Interviewer: The target is Protein S100, with this sequence: MSSQLQSVMESLIAVFHKYSSKEGDEHKLSNAEMKSLLQNELREFLAVSQDPMFVEKLMNDLDENRDGEVDFKEFVVLVATLTVACNEFFVGKTKR

The starting minibinder is: SSEARELIELVRYYRRRSPRVGERIVEFLRRFGIDSPEEIRRFSRTHPREMRLMIRILEFFARLAQ

In silico complex, binder last:
């Protein structure tokens, strides 16, 4: 029997591997894989963006060590930071 | 650092121009244990990559929320 939180964690892991396993290092997301992940899995979030360069800017910030790839730890940090921002700016306790 | 100054100025700008958005930025920073300009400067020295990420995300959400 799996709790809701465990199911969320398993889904997050599965989403990462869905895109990271396509080519190159199976344990890291290339720029193309990360872009695909964001466009397919966060489409509604990106649709409210007024900055067409947001994904590129984000990728540049994550790829500071310049290997052109994002590992699972970096991906989790990104998701956590986005989640905190969504909670502070858009969840009902801060509706206006 | 330039990142620390950038974040301090971002907070100051929105607190003046759009107080609700400024408050949300301050609350976001509190979730990361950042309550003062001194803590911003410390965070930028110890976690420079995370600081850049936070600034990017805050700029995005602040513009969207105003």
């Amino acid at each position: 029997m799996s709790s809701q939180l465990q199911s969320v964690m398993e889904s997050l892991i599965a989403v990462f591997h869905k895109y990271s396993s396509k080519e190159g290092d199976e344990h890291k997301l290339s720029n193309a894989e990360m872009k695909s992940l964001l466009q397919n899995e966060l489409r509604e979030f990106l649709a409210v963006s007024q900055d067409p360069m947001f994904v590129e800017k984000l990728m540049n910030d994550l790829d500071e060590n310049r290997d052109g790839e994002v590992d699972f730890k970096e991906f989790v940090v990104l998701v956590a930071t986005l989640t905190v921002a969504c909670n502070e700016f858009f969840v009902g306790k801060t509706k206006r | 650092s330039s990142e620390a100054r950038e974040l301090i100025e971002l907070v100051r700008y929105y607190r003046r121009r759009s107080p609700r958005v400024g408050e949300r930025i301050v609350e976001f920073l509190r979730r990361f244990g950042i309550d003062s300009p001194e803590e911003i400067r410390r965070f930028s020295r110890t976690h420079p990559r995370e600081m850049r990420l936070m600034i990017r995300i805050l700029e995005f959400f602040a513009r969207l929320a105003q």

All structures and binding effects discussed here are predicted by computation rather than measured in a laboratory.

What happens when the binder takes two swaps together, Arg24 to Tyr and Phe60 to Leu?

Designer: The pair is predicted to impair binding severely. In the parent sequence, Arg24 rests against the target's Phe89, and Phe60 against its Phe45, Ser49 and Phe54. The variant cannot be placed reliably on the target, so neither swap can be singled out. Both are dropped.

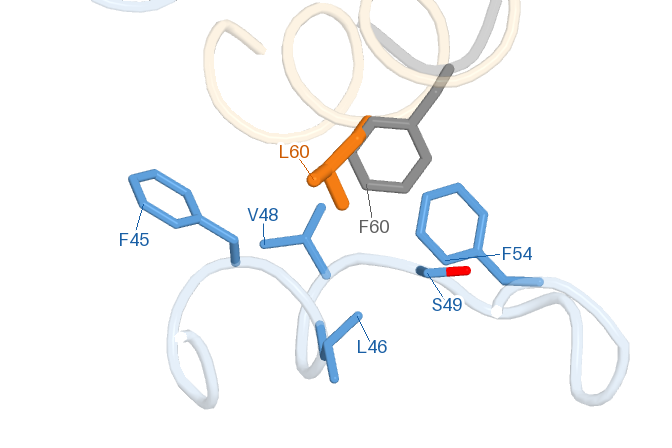
The Phe60 to Leu swap, with the old side chain gray, the new one orange, and target residues including Phe45, Ser49 and Phe54 blue. In every panel, a dashed line is a polar contact in that particular model; the text follows the consensus of the predictions, so the two can differ.

Interviewer: What about Glu50 to Arg, in the binder's fourth helix?

Designer: Predicted affinity rises. Glu50 has no stable partner, whereas arginine reaches the target's Val77, probably using the hydrocarbon stretch of its longer side chain. Arg50 joins the parent sequence.

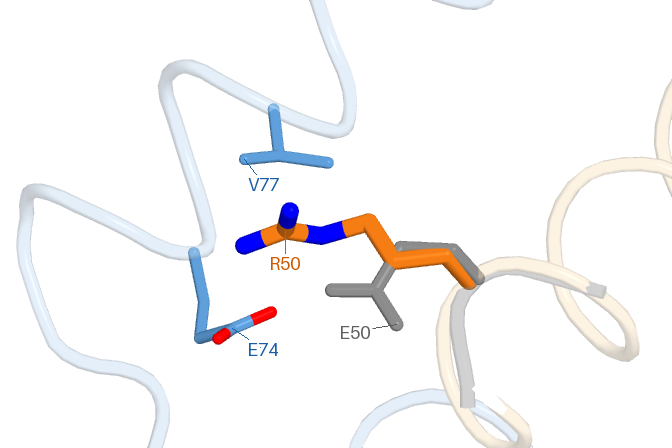
Glu50 to Arg, beside target residues Glu74 and Val77.

Interviewer: And Phe61 to Ile, further along that helix?

Designer: The modelled interface deteriorates sharply. Phe61 sits among the target's Phe45, Ala85, Cys86, Phe89 and Phe90. Isoleucine picks up Leu82 there but loses Phe45 and Cys86, and binder Leu64 parts from target Phe90. A smaller, branched side chain apparently cannot span this hydrophobic pocket, so Phe61 stays.

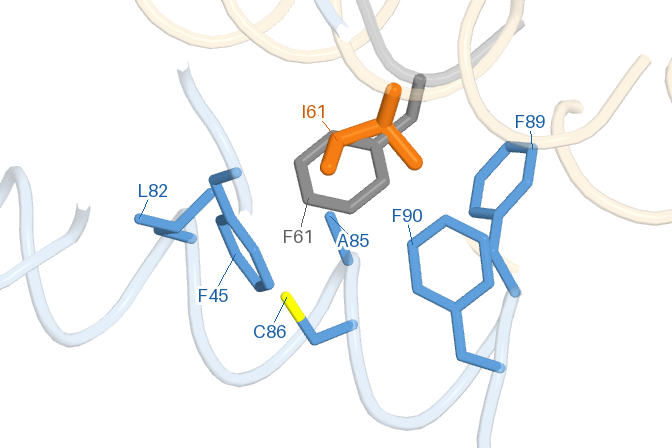
Phe61 to Ile, among target residues including Phe45, Leu82, Cys86 and Phe89.

Interviewer: How does Leu64 to Gln fare?

Designer: It is predicted to be tolerated, with no real gain. Leucine touches the target's Val48 and Phe90; glutamine meets its Ser49 instead, and binder Phe60 loses target Phe45. This spot near the helix end seems able to accommodate a polar residue, but the parent sequence keeps leucine.

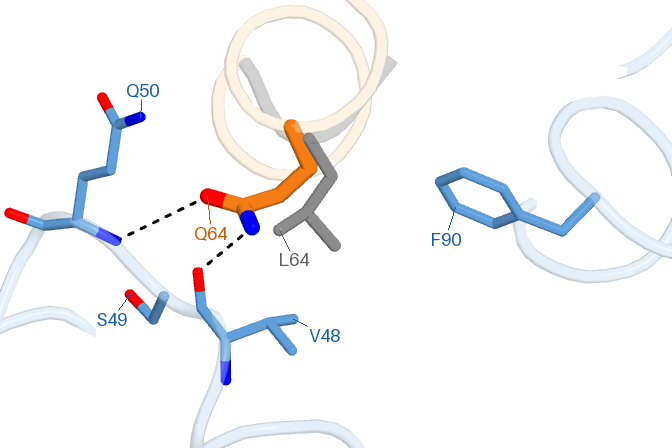
Leu64 to Gln, near target residues Val48, Ser49 and Phe90.

Interviewer: What does Leu58 to Val do?

Designer: It is predicted to impair binding. Leu58, also in the fourth helix, reaches the target's Phe89, while valine makes no lasting contact. Binder Arg56 also loses target Phe54. Valine is likely just too short, and it is not kept.

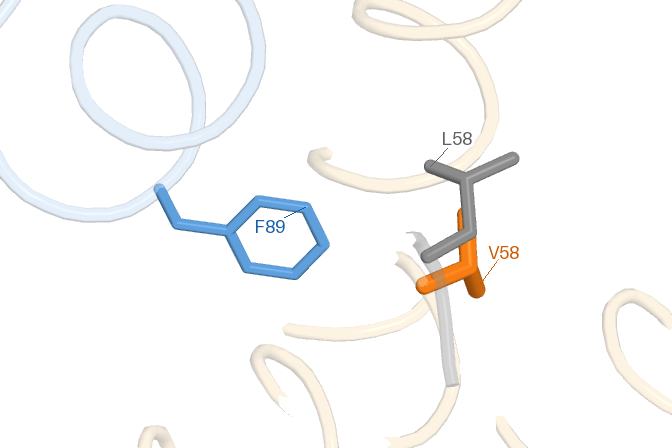
Leu58 to Val, with target residue Phe89.

Interviewer: In the binder's second helix, what about Phe28 to Met?

Designer: Predicted affinity falls steeply. The ring covers the target's Thr81, Val84 and Ala85, of which methionine retains only Ala85. Binder Arg31 also stops leaning on target Glu88. A broad, rigid ring probably covers these small side chains better than a flexible chain can, so Phe28 remains.

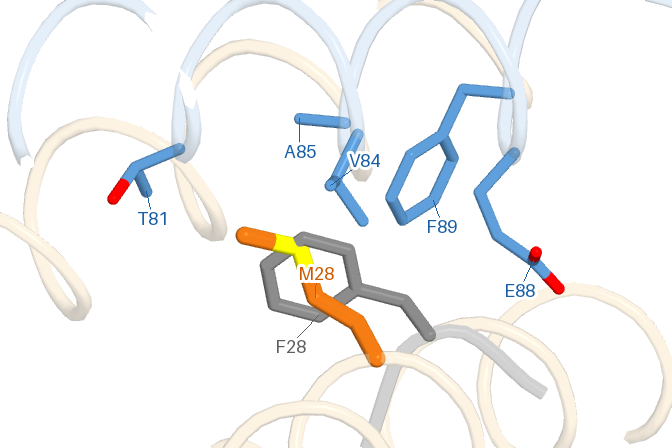
Phe28 to Met, facing target residues including Thr81, Val84 and Ala85.

Interviewer: Suppose Arg31 to His comes together with Phe60 to Ile?

Designer: The modelled interface improves. His31 still lies against the target's Val84 and Glu88, with a hydrogen bond to Glu88 replacing the salt bridge. Ile60 holds the target's Phe45, Ser49 and Phe54, though not Leu46. Nearby, binder Phe61 gains target Leu82, binder Leu64 gains target Phe45, and binder Arg63 hydrogen-bonds to the backbone of target Val48. A smaller residue at 60 may let the helix settle closer, but the credit cannot be divided. Both swaps are carried forward.

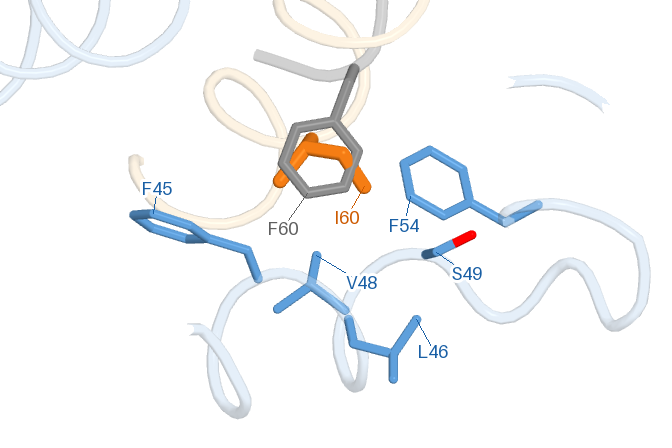
Phe60 to Ile, with target residues including Phe45, Leu46, Ser49 and Phe54.

Interviewer: What comes of Val21 to Trp?

Designer: That swap is predicted to be highly damaging. Val21, in the second helix, only grazes the target's Phe89. Tryptophan engages it properly, and binder Phe32 gains target Thr81, but the binder's Phe61 and Ala65 lose target Leu82 and Phe89 respectively. The extra bulk may disturb the seating of the fourth helix. Valine stays.

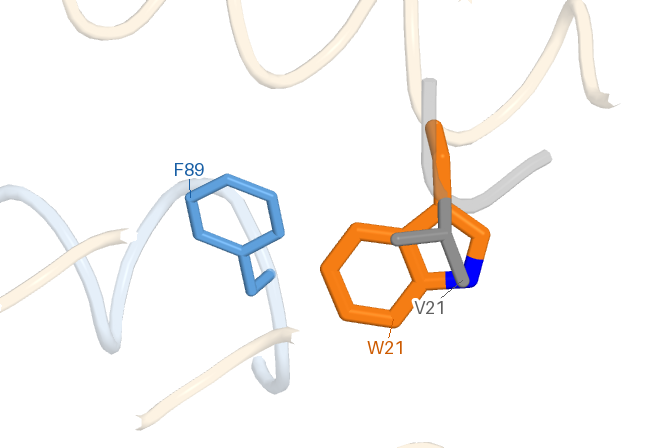
Val21 to Trp, next to target residue Phe89.

Interviewer: And Phe61 to Trp?

Designer: Predicted affinity falls a long way. Tryptophan keeps most of the pocket contacts but loses the target's Leu82, while binder Leu64 loses target Phe45. Since isoleucine also fares badly, the pocket seems to select for phenylalanine's size and shape, and the parent sequence retains it.

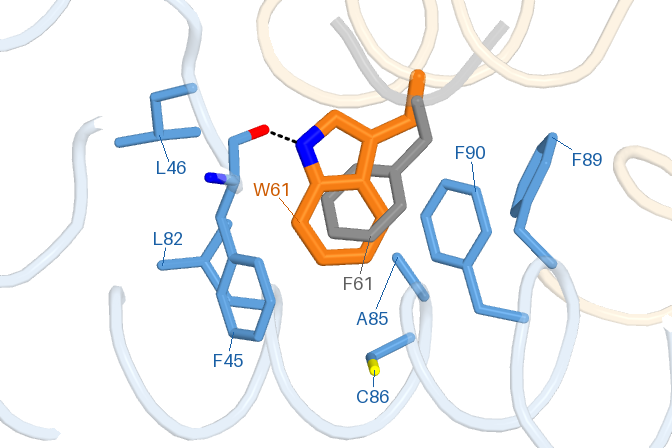
Phe61 to Trp, among target residues including Phe45, Leu82, Phe89 and Phe90.

Interviewer: What is the effect of Arg24 to Trp?

Designer: It is predicted to impair binding greatly. Arg24 lies along the target's Phe89 and Lys93 and hydrogen-bonds to the backbone of its Glu88, despite the lysine's like charge. With tryptophan, no dependable bound arrangement emerges. The earlier variant containing Tyr24 behaves similarly, suggesting that aromatic rings replace this slender hydrogen-bond donor poorly, although that variant has a second swap. Arg24 is kept.

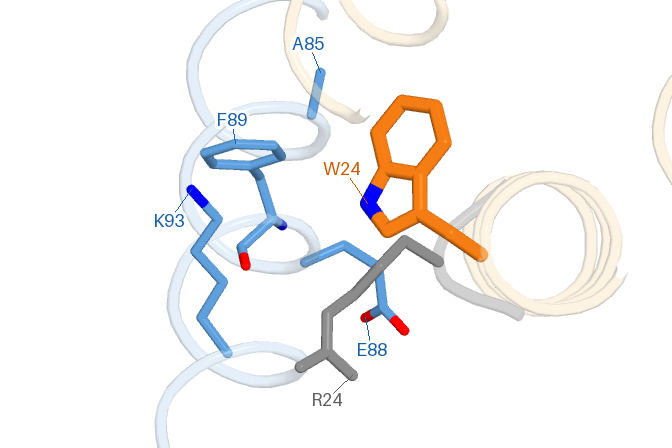
Arg24 to Trp, with target residues Ala85, Glu88, Phe89 and Lys93.

Interviewer: How about Phe32 to Trp, in the same helix?

Designer: Predicted binding is essentially unchanged. Both rings touch the target's Val84, and tryptophan adds its Thr81. There appears to be room for a larger ring, but the added contact brings no clear benefit, so Phe32 remains.

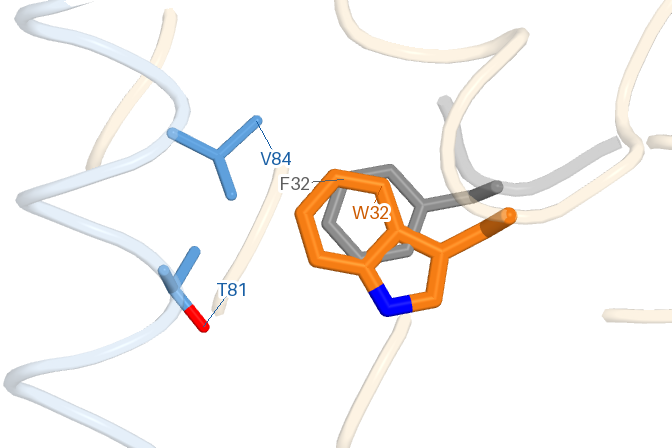
Phe32 to Trp, beside target residues Thr81 and Val84.

Interviewer: Back in the fourth helix, what does Arg52 to Phe give?

Designer: The modelled interface deteriorates. Arg52 lies against the target's Asp61 and forms a salt bridge with it, whereas phenylalanine hardly reaches it. Losing the charge pairing is the likely cost, and the swap is discarded.

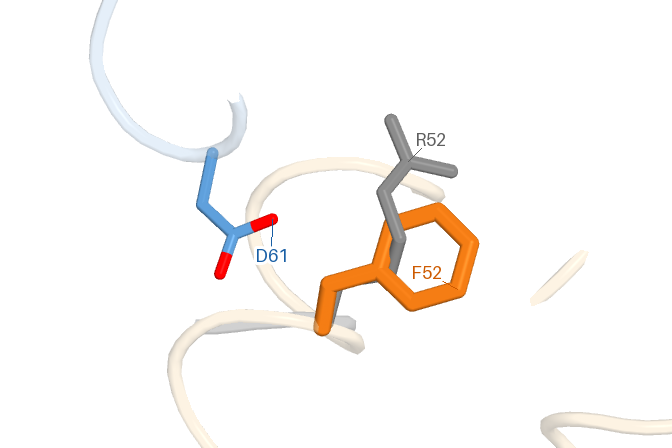
Arg52 to Phe, opposite target residue Asp61.

Interviewer: And Arg56 to Lys?

Designer: This is predicted to be advantageous. Arg56 forms a salt bridge with the target's Asp61 but brings its charge close to the target's Lys57. Lysine preserves the bridge and nestles against target Phe54, Lys57 and Leu58 without that close approach of like charges. Less repulsion and better packing plausibly outweigh binder Leu64 losing target Phe90. Lys56 enters the parent sequence.

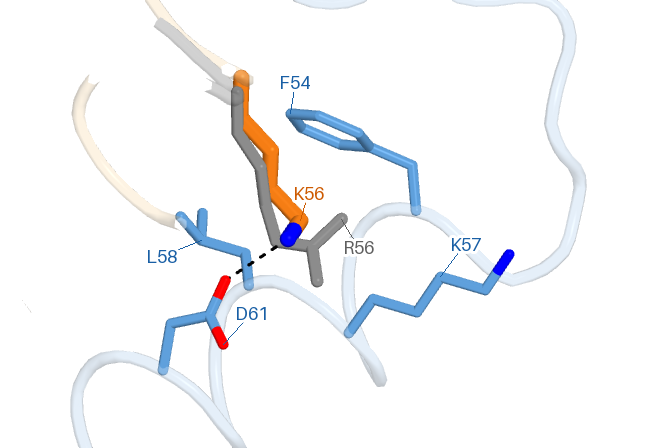
Arg56 to Lys, with target residues Phe54, Lys57, Leu58 and Asp61.

Interviewer: What happens with Arg50 to Trp plus Arg52 to Tyr?

Designer: Together they are predicted to be very damaging. Trp50 still touches the target's Val77 and Tyr52 its Asp61, but the arginines' salt bridges to target Glu64 and Asp61 vanish. Packing shifts elsewhere, with gains and losses, and binder Arg49 loses its hydrogen bond to the backbone of target Asn60. This acidic patch probably prefers positive partners, though each swap's share is unknown. Neither is kept.

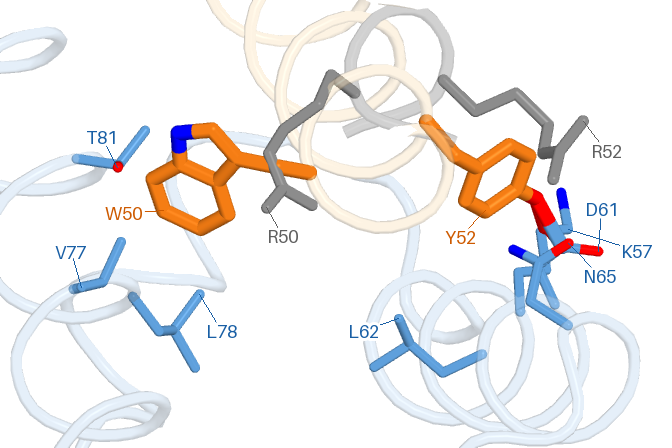
Arg50 to Trp and Arg52 to Tyr, with target residues including Asp61 and Val77.

Interviewer: What about Arg50 to Thr alone?

Designer: Predicted affinity falls drastically. Arg50 links the target's Glu64 and Val77, and threonine presumably lacks the charge and reach to do so. The variant has no trustworthy placement, however, and lost contacts may not explain everything, since the starting design docks with Glu50. Arginine stays.

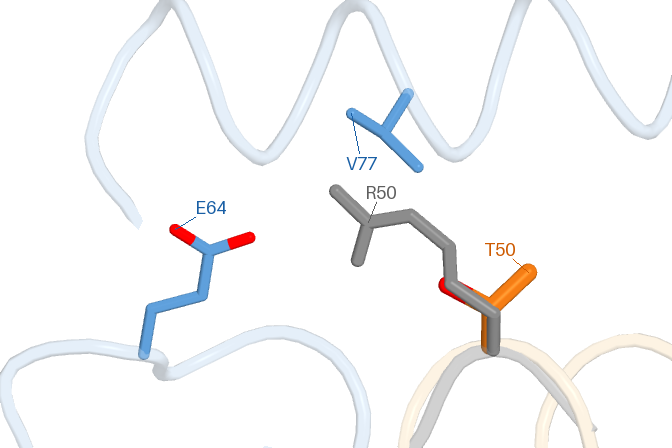
Arg50 to Thr, laid onto the parent sequence's pose, with target residues Glu64 and Val77.

Interviewer: And Glu27 to Asp, in the second helix?

Designer: The swap is predicted to be tolerated, leaving binding about level. Either acid sits against the target's Glu88, so the like-charge pairing persists. Binder Leu64 regains target Phe90 without evident benefit, and Glu27 remains.

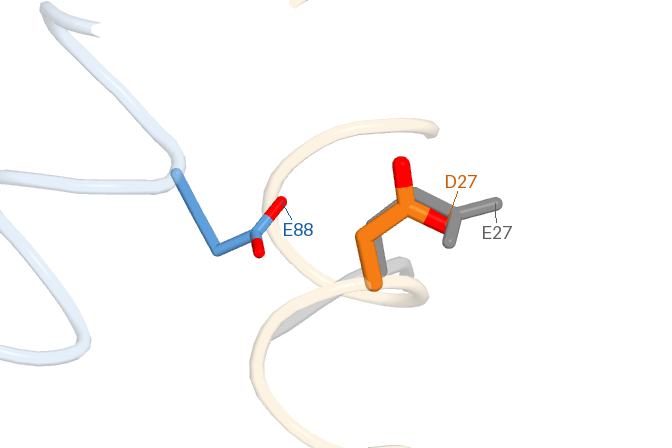
Glu27 to Asp, beside target residue Glu88.

Interviewer: Which design comes out best overall?

Designer: The one combining Arg31 to His, Glu50 to Arg, Arg56 to Lys and Phe60 to Ile. It is predicted to bind far better than the starting design, and its interface is modelled with confidence.

Its sequence is: SSEARELIELVRYYRRRSPRVGERIVEFLRHFGIDSPEEIRRFSRTHPRRMRLMIKILEIFARLAQ

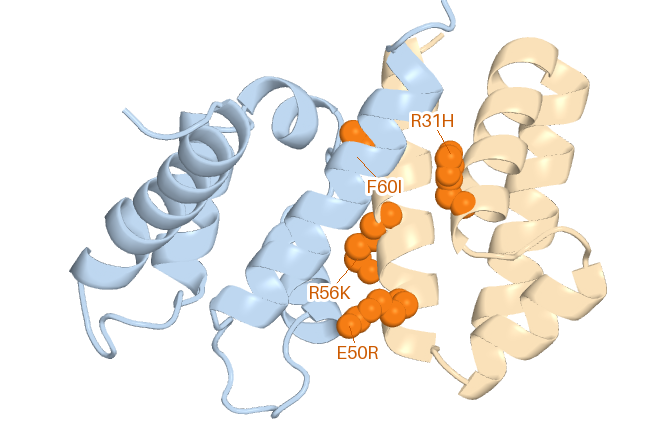
The whole final complex, with the target pale blue, the binder pale orange and the side chains that differ from the start as orange spheres.

Interviewer: So what does this target want from a binder?

Designer: The predictions favor a closely fitted hydrophobic core. Binder position 61 calls for phenylalanine, in the pocket lined by the target's Phe45, Leu82, Cys86 and Phe89. Position 28 does best with phenylalanine over target Thr81, Val84 and Ala85, and position 58 with leucine's reach to target Phe89. The binder's Ile60 and His31 are supported only as a pair.

Around that core, the predictions favor long, positive side chains: Arg50 toward target Glu64, Arg52 and Lys56 toward target Asp61, and Arg24 along target Phe89. Binder positions 27, 32 and 64 tolerate the swaps tried.

They argue against shrinking the binder's residues at 28, 58 or 61, placing tryptophan at 21, 24 or 61, and removing the positive charges that face the target's acidic patch.